# Mutations in a minibinder against SecB

The target was preprotein translocase subunit SecB from Companilactobacillus.

Target sequence: MKLNGYSIKDLEYTKEKNRLEKYDSGFQYSPSVGVDFKENKSIVTLKISLKDGSSRFGVKLVIQGQFDISESLSKSGEDAIAEAMFVNGTAILFPYARSVISMITGLDSSSTVLLPTINTTELWENYSDKSKNNGK

Starting binder sequence: MLVITANTSRKDGILHIPVDVYMPKDEATPERIERIAKMVRRIIENLAREFFGGEPVSISVRFHFLDN

Backbone model:
């Protein structure tokens, strides 16, 4: 499959209390996939909601990608095509959604998104120690 | 045209994932509905495991049939 383009259908960045009360905490992810088996085209839509507890802001994004279904995939049957678009098509579009969220939060100096305050070296060391630990 | 939409929400420690499937009425045979429902459930179970860990999951699949 090939992503031909994407468009932002809706984007909200807010610190307003009334709007934030409508957000669920953390990360919410609602994929939608439409497949036209006759034209071998698919539309993938990601609806993403994020409420950051530390910075007290919320982001809602609706992003839609247009895909061509490759000839080889089109021969695998309708169920396999739908599964590939829902699993792989959404995975192809998701990094673009992440980029949009990073950009909008990065433009606001009071809400500039830094990666969580984690030491990646310390995280790797802790992870490695736990994976080697075969104790009781 | 086939459309599959999943939504996620949490309530009382359960991850609820209602899935809506839209398809043309003249393509909605019982066999196809059953096959798609099994496929959707498999995909959503994997998605829930990947993004949300091993918490209890409630998956529902609903079909909507469109007139041409």
């Amino acid at each position: 499959m090939k992503l031909n383009g994407y468009s932002i259908k809706d984007l909200e960045y807010t610190k307003e209390k009334n709007r934030l009360e409508k957000y669920d905490s953390g990360f919410q992810y609602s994929p939608s996939v439409g497949v036209d088996f006759k034209e071998n085209k698919s539309i993938v839509t990601l609806k993403i909601s994020l409420k950051d507890g530390s910075s007290r802001f919320g982001v809602k994004l609706v992003i839609q990608g247009q895909f061509d279904i490759s000839e080889s995939l089109s021969k695998s049957g309708e169920d396999a095509i739908a599964e590939a678009m829902f699993v792989n098509g959404t995975a192809i579009l998701f990094p673009y959604a992440r980029s949009v969220i990073s950009m909008i939060t990065g433009l606001d100096s009071s809400s500039t998104v830094l990666l969580p305050t984690i030491n990646t070296t310390e995280l790797w060391e802790n992870y490695s120690d736990k994976s080697k630990n075969n104790g009781k | 045209m086939l459309v599959i939409t999943a939504n996620t929400s949490r309530k009382d420690g359960i991850l609820h994932i209602p899935v809506d499937v839209y398809m043309p009425k003249d393509e909605a045979t019982p066999e196809r509905i059953e096959r798609i429902a099994k496929m959707v459930r498999r995909i959503i179970e994997n998605l829930a495991r990947e993004f949300f860990g091993g918490e209890p999951v409630s998956i529902s699949v609903r079909f909507h049939f469109l007139d041409n």

All structures and binding effects described here were computed predictions, not experimental measurements.

## A6H

Binder A6, in the first strand, lay against target P31 and shared a backbone hydrogen bond with it. Were the binder to take on A6H, the predicted result would be a large loss of binding. The candidate could not be placed reliably on the target, possibly because the imidazole ring needed more room than alanine's methyl group.

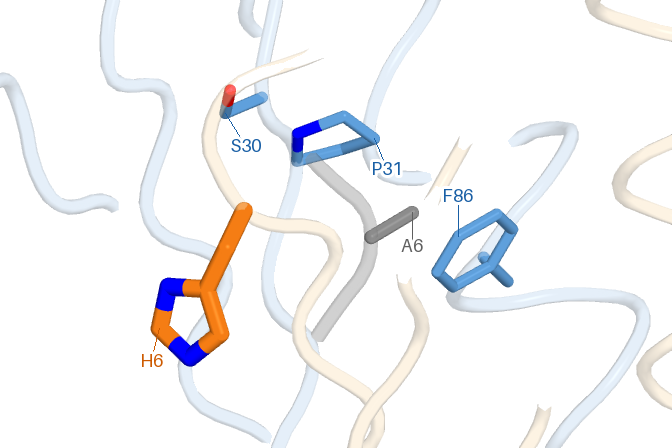
A6H superposed on the parent pose, with the old side chain gray, the new one orange, and target S30, P31 and F86 blue. Here and below, any dashes link polar atoms that lie close in one sampled model; the text goes by what most predictions agree on, which may be fewer bonds.

## M1R+I4V

The binder's terminal M1 grazed target V35, while strand residue I4 paired with the target backbone at V33 and contacted F86. When M1R+I4V was introduced, predicted affinity fell sharply. No dependable binding mode emerged. Valine may have been too short to reach target F86, but the mutations' effects could not be separated.

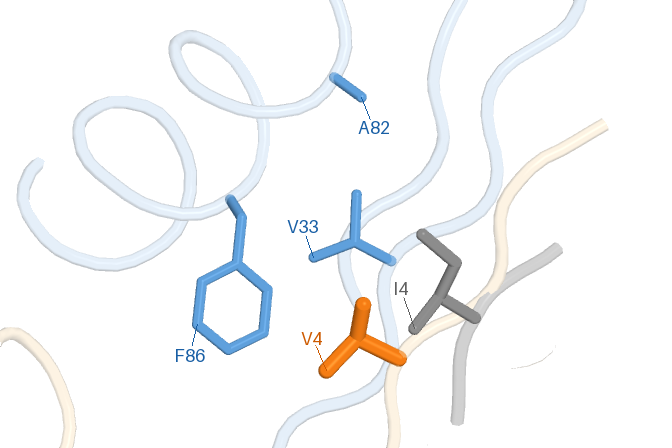
I4V with target V33, A82 and F86.

## A6F

A6F put an aromatic ring on the strand position that touched target P31. Relative to the parent sequence, it was predicted to disfavor complex formation. The binder's placement was uncertain. Crowding was again plausible, perhaps partly offset by phenylalanine being more hydrophobic than histidine.

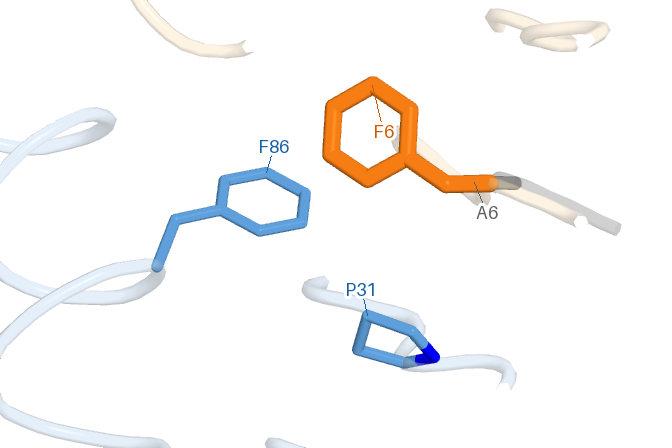
A6F with target P31 and F86.

## R42Y

Binder R42, in the first helix, formed a salt bridge with target E83. The affinity prediction for R42Y was a steep decline from the parent sequence. No reliable complex was obtained. Tyrosine is neutral, so losing the charge pair was a likely cause.

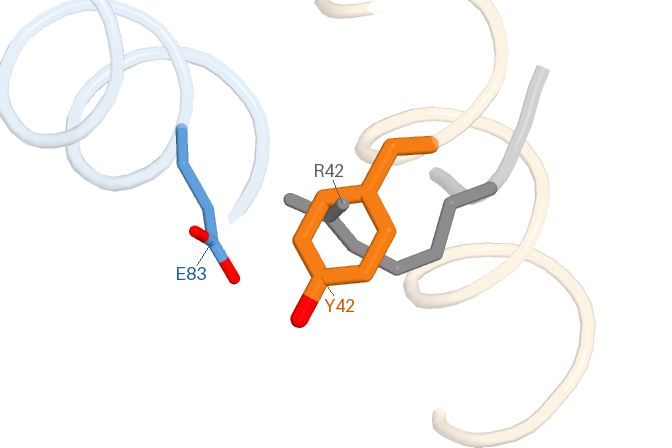
R42Y with target E83.

## T5K

Binder strand residue T5 touched target S32 and hydrogen-bonded to it. Adopting T5K was predicted to bring essentially no change in binding, and the parent sequence was retained. Lysine still lay against S32 without the hydrogen bond, suggesting that this bond was dispensable.

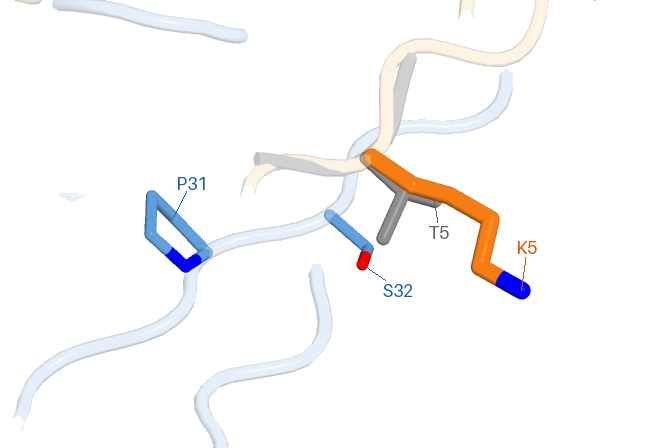
T5K with target P31 and S32.

## M39L

On the binder helix, M39 rested against target D79, A82 and E83. With M39L in place, predicted affinity rose, and this candidate became the parent sequence. L39 contacted target D79. Binder R35 gained a salt bridge to target E78 and binder L47 reached target F86, while binder F51 lost contact with target Y29. The shorter, less flexible leucine may have let the helix settle more favorably.

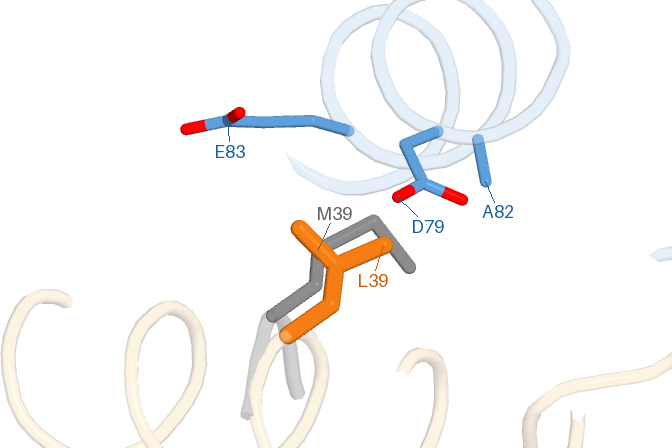
M39L with target D79, A82 and E83.

## A6N

A6N replaced the strand alanine beside target P31 with a polar residue. Compared with the parent sequence, it strongly disfavored the modelled complex. No credible pose was found. The amide probably added both bulk and unsatisfied hydrogen-bonding groups to a tight, nonpolar site.

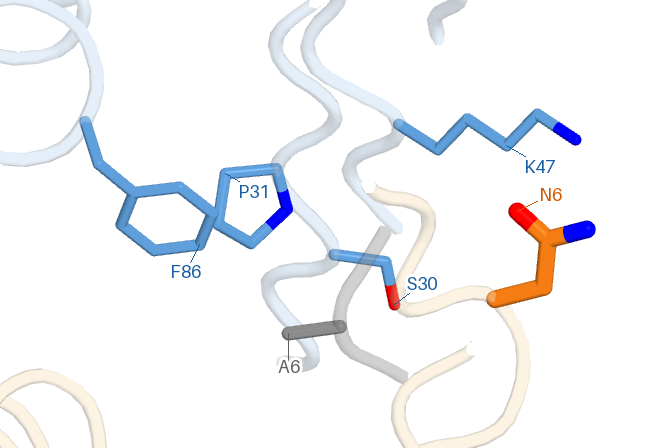
A6N superposed on the parent pose, with target S30, P31, K47 and F86.

## L2M

Binder L2, at the start of the strand, paired with the backbone of target V35 and leaned on target F37. For L2M, computed affinity declined from that of the parent sequence. Methionine preserved both interactions, so the contacts did not explain the loss.

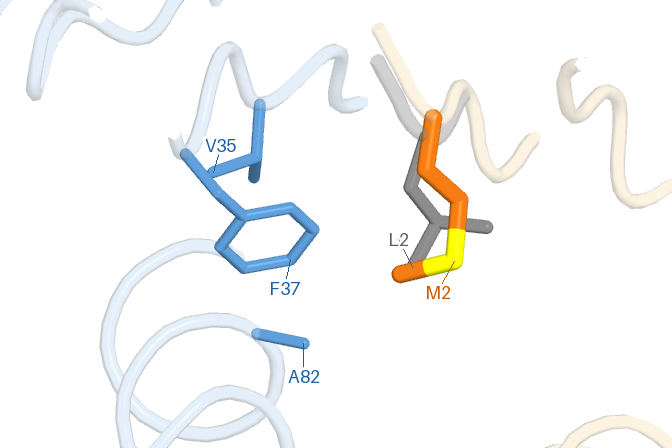
L2M with target V35, F37 and A82.

## L2T

L2T placed a smaller, polar side chain where that leucine met target V35 and F37. The expected result of this mutation was a large loss of binding. The candidate had no well-defined position on the target. Threonine probably offered too little hydrophobic surface to cover the F37 ring.

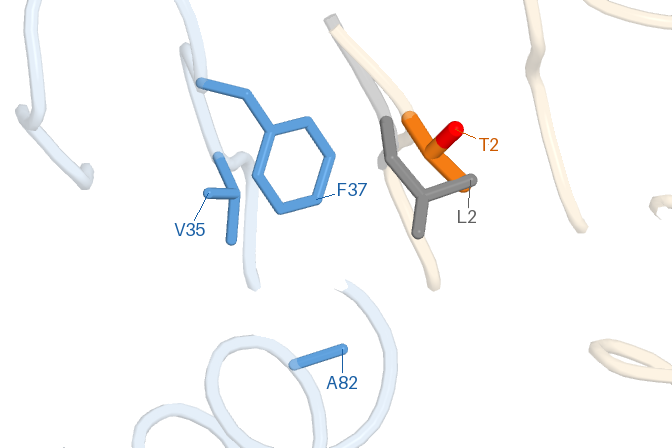
L2T superposed on the parent pose, with target V35, F37 and A82.

## I4Q

Binder I4 joined the target strand at V33 and set its side chain against target F86. When I4Q entered the binder, predicted affinity dropped steeply. The complex could not be modelled with confidence, consistent with a cost for burying a polar amide beside an aromatic ring.

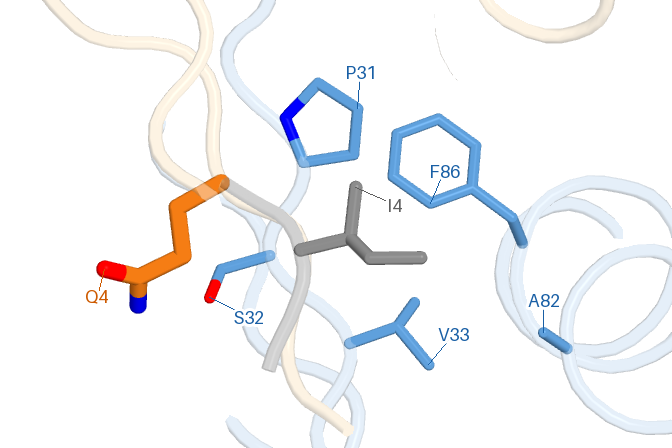
I4Q superposed on the parent pose, with target residues including V33, A82 and F86.

## T5E+E50Q

Binder T5 hydrogen-bonded to target S32, whereas E50, on the binder helix, had no persistent target contact. Relative to the parent sequence, T5E+E50Q was predicted to favor complex formation, and both mutations were carried forward. E5 touched S32 without the hydrogen bond, and Q50 remained unengaged. The backbone of binder T8 gained a hydrogen bond to target S30, and binder F51 met target Y29 and F94. These adjustments may have helped, but neither mutation could be credited alone.

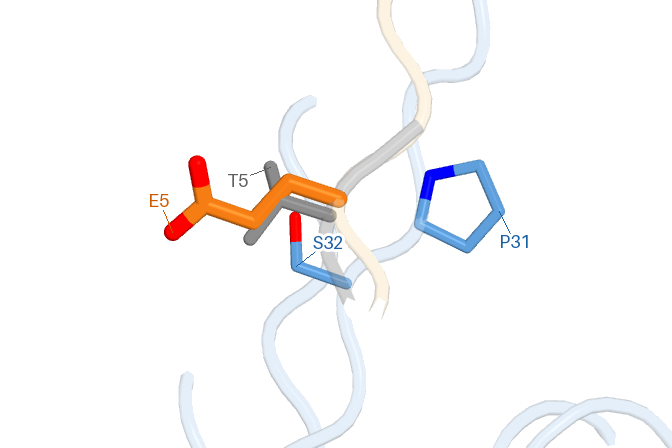
T5E with target P31 and S32.

## T8Q+L39H

Binder strand residue T8 hydrogen-bonded with target Q28, Y29 and S30, and binder helix residue L39 now touched target D79 and E83. Predicted affinity for T8Q+L39H was far below that of the parent sequence. No trustworthy pose resulted. Disrupted hydrogen bonds, poorer helix packing or both could have been responsible.

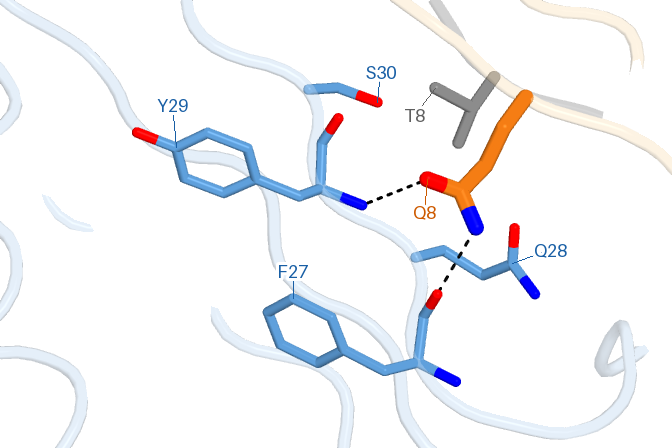
T8Q with target F27, Q28, Y29 and S30.

## I36K

Binder helix residue I36 only brushed target D79. Were the binder to carry I36K, predicted binding would be about the same, and the mutation was not kept. K36 formed salt bridges with target E78 and D79, but binder E27 came near the like-charged E78. That repulsion, or the cost of desolvating the charges, may have cancelled any benefit.

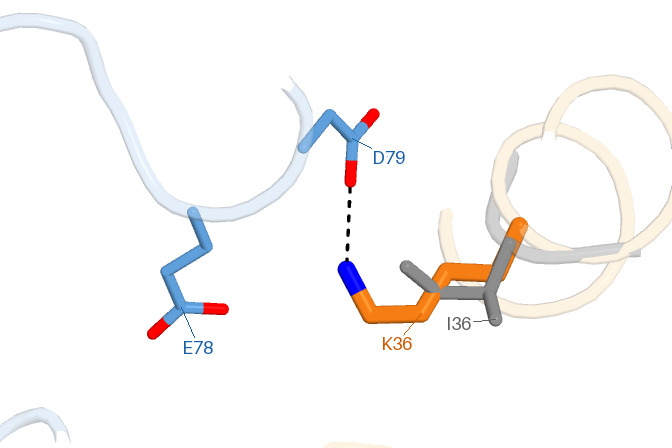
I36K with target E78 and D79.

## G53P

Binder G53 sat in a loop with no lasting target contact. On introduction of G53P, computed affinity rose, and the candidate became the parent sequence. Proline also stayed off the target, so contacts gave no explanation. Its ring may have stiffened the loop in a suitable shape.

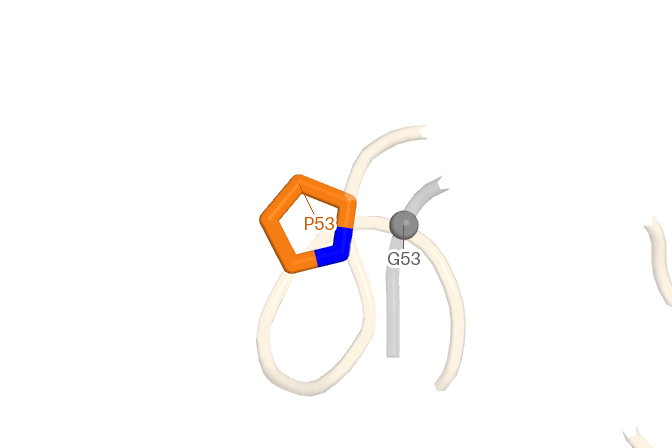
G53P, with no target residue close enough to be drawn.

## E5M

E5M removed the charge from the strand residue lying against target S32. Relative to the parent sequence, it left predicted complex formation essentially unaffected, and E5 was retained. Methionine made the same contact, suggesting that this position did not need a negative charge.

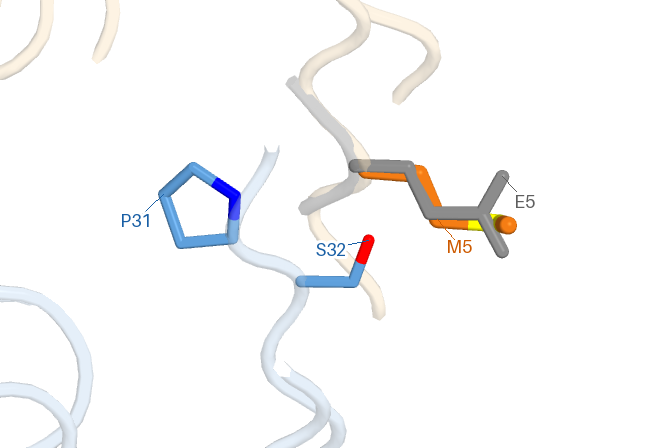
E5M with target P31 and S32.

## L39H

L39H, this time alone, replaced the helix leucine adjoining target D79 and E83. The affinity prediction was a large decline from the parent sequence. The bound arrangement was unresolved. A rigid polar ring probably fitted poorly where methionine and leucine had been accommodated, and could have sufficed to cause the loss with T8Q+L39H.

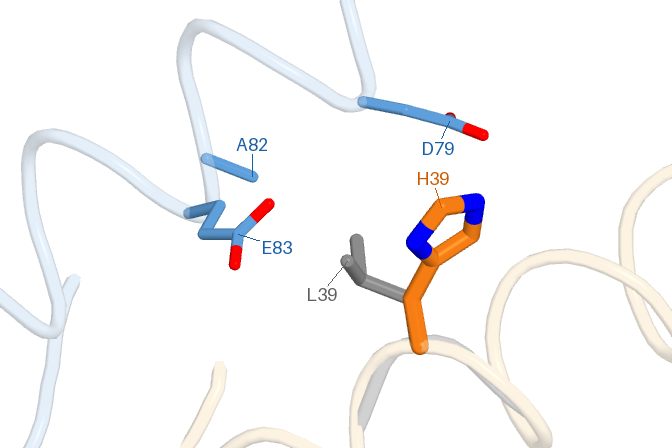
L39H superposed on the parent pose, with target D79, A82 and E83.

## F52I

Binder F52, in the loop after the helix, nestled against target F27 and Y29. Taking on F52I was predicted to cause a large loss of binding. I52 made no stable target contact, and binder R10 lost its hydrogen bonds to target D24, S25 and F27. Binder A6 gained contact with target F86, evidently without compensating. The phenylalanine ring may have held the target loop within reach of R10.

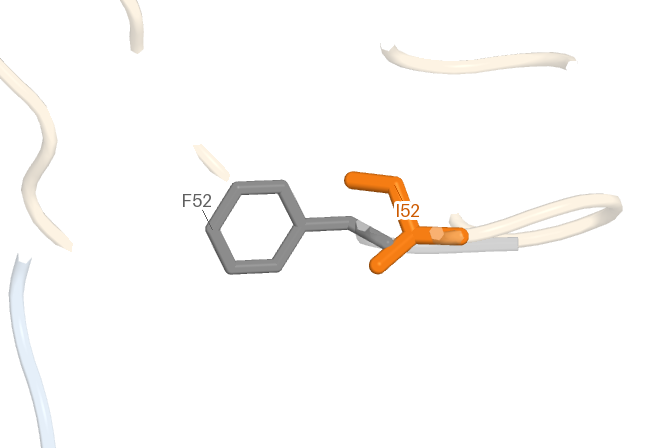
F52I with the parent binder superposed on the new pose and no target residue close enough to be drawn.

## M1L

The binder's terminal M1 made only glancing contact with target V35 and F37. When M1L was put in, predicted affinity held, and the parent sequence stayed unchanged. Leucine was equally peripheral, which probably accounted for the similar result.

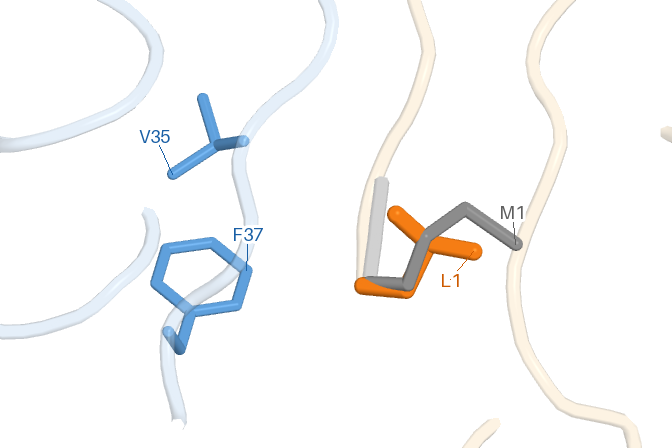
M1L with target V35 and F37.

## N46Y

Binder helix residue N46 had no consistent partner on the target. Against the parent sequence, N46Y was predicted to favor complex formation and was kept. Y46 reached target V87. Binder I43 gained contact with target A82 and binder F51 with target T90, although binder L47 left target Y29 and P31. The larger aromatic side chain probably extended the hydrophobic contact between the helices.

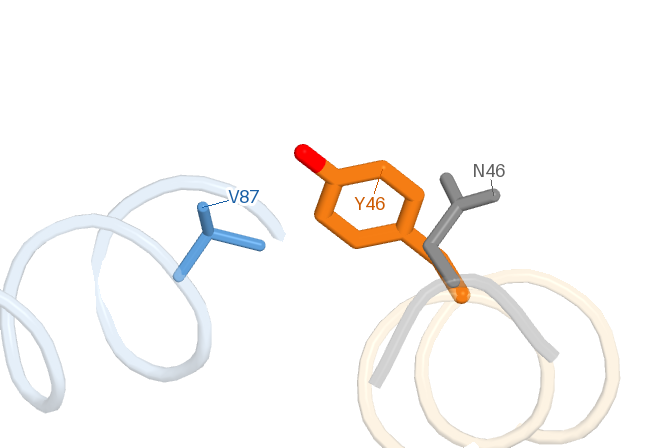
N46Y with target V87.

## The best candidate and what the predictions favored

The best candidate carried T5E+M39L+N46Y+E50Q+G53P. It had a confidently modelled interface and far better predicted binding than the starting sequence.

Best binder sequence: MLVIEANTSRKDGILHIPVDVYMPKDEATPERIERIAKLVRRIIEYLARQFFPGEPVSISVRFHFLDN

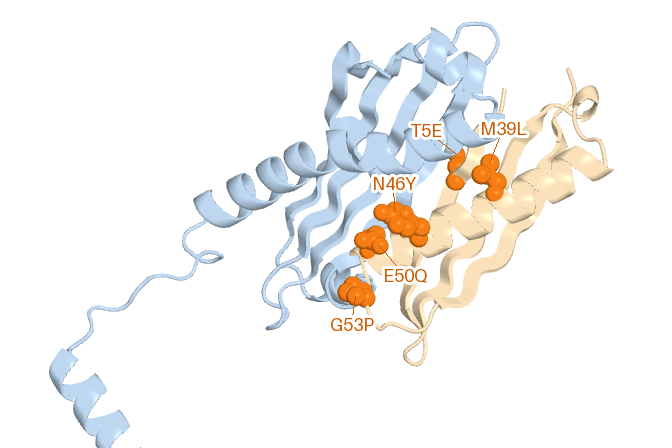
The whole complex, with the target pale blue, the binder pale orange and side chains that differ from the start as orange spheres.

The predictions favored a binder strand whose positions 2, 4 and 6 paired with the target backbone at V35, V33 and P31. Leucine suited position 2 beside target F37, isoleucine position 4 beside target F86, and the small alanine position 6. Binder T8 and R10 extended the hydrogen bonding, while position 5 accepted varied side chains.

On the binder helix, the favored arrangement set R32, R35 and R42 opposite the acidic target residues E78, D79 and E83, with leucine at position 39. Binder I43, I44, Y46 and L47 covered the hydrophobic patch at target F86 and V87. Aromatic binder residues F51 and F52 engaged target F27 and Y29, and proline was preferred to glycine just after them.

The predictions argued against polar replacements at binder positions 2, 4 and 39, added bulk at 6, and loss of the charge at 42 or the ring at 52. Extra salt bridges at the interface edge brought no predicted gain.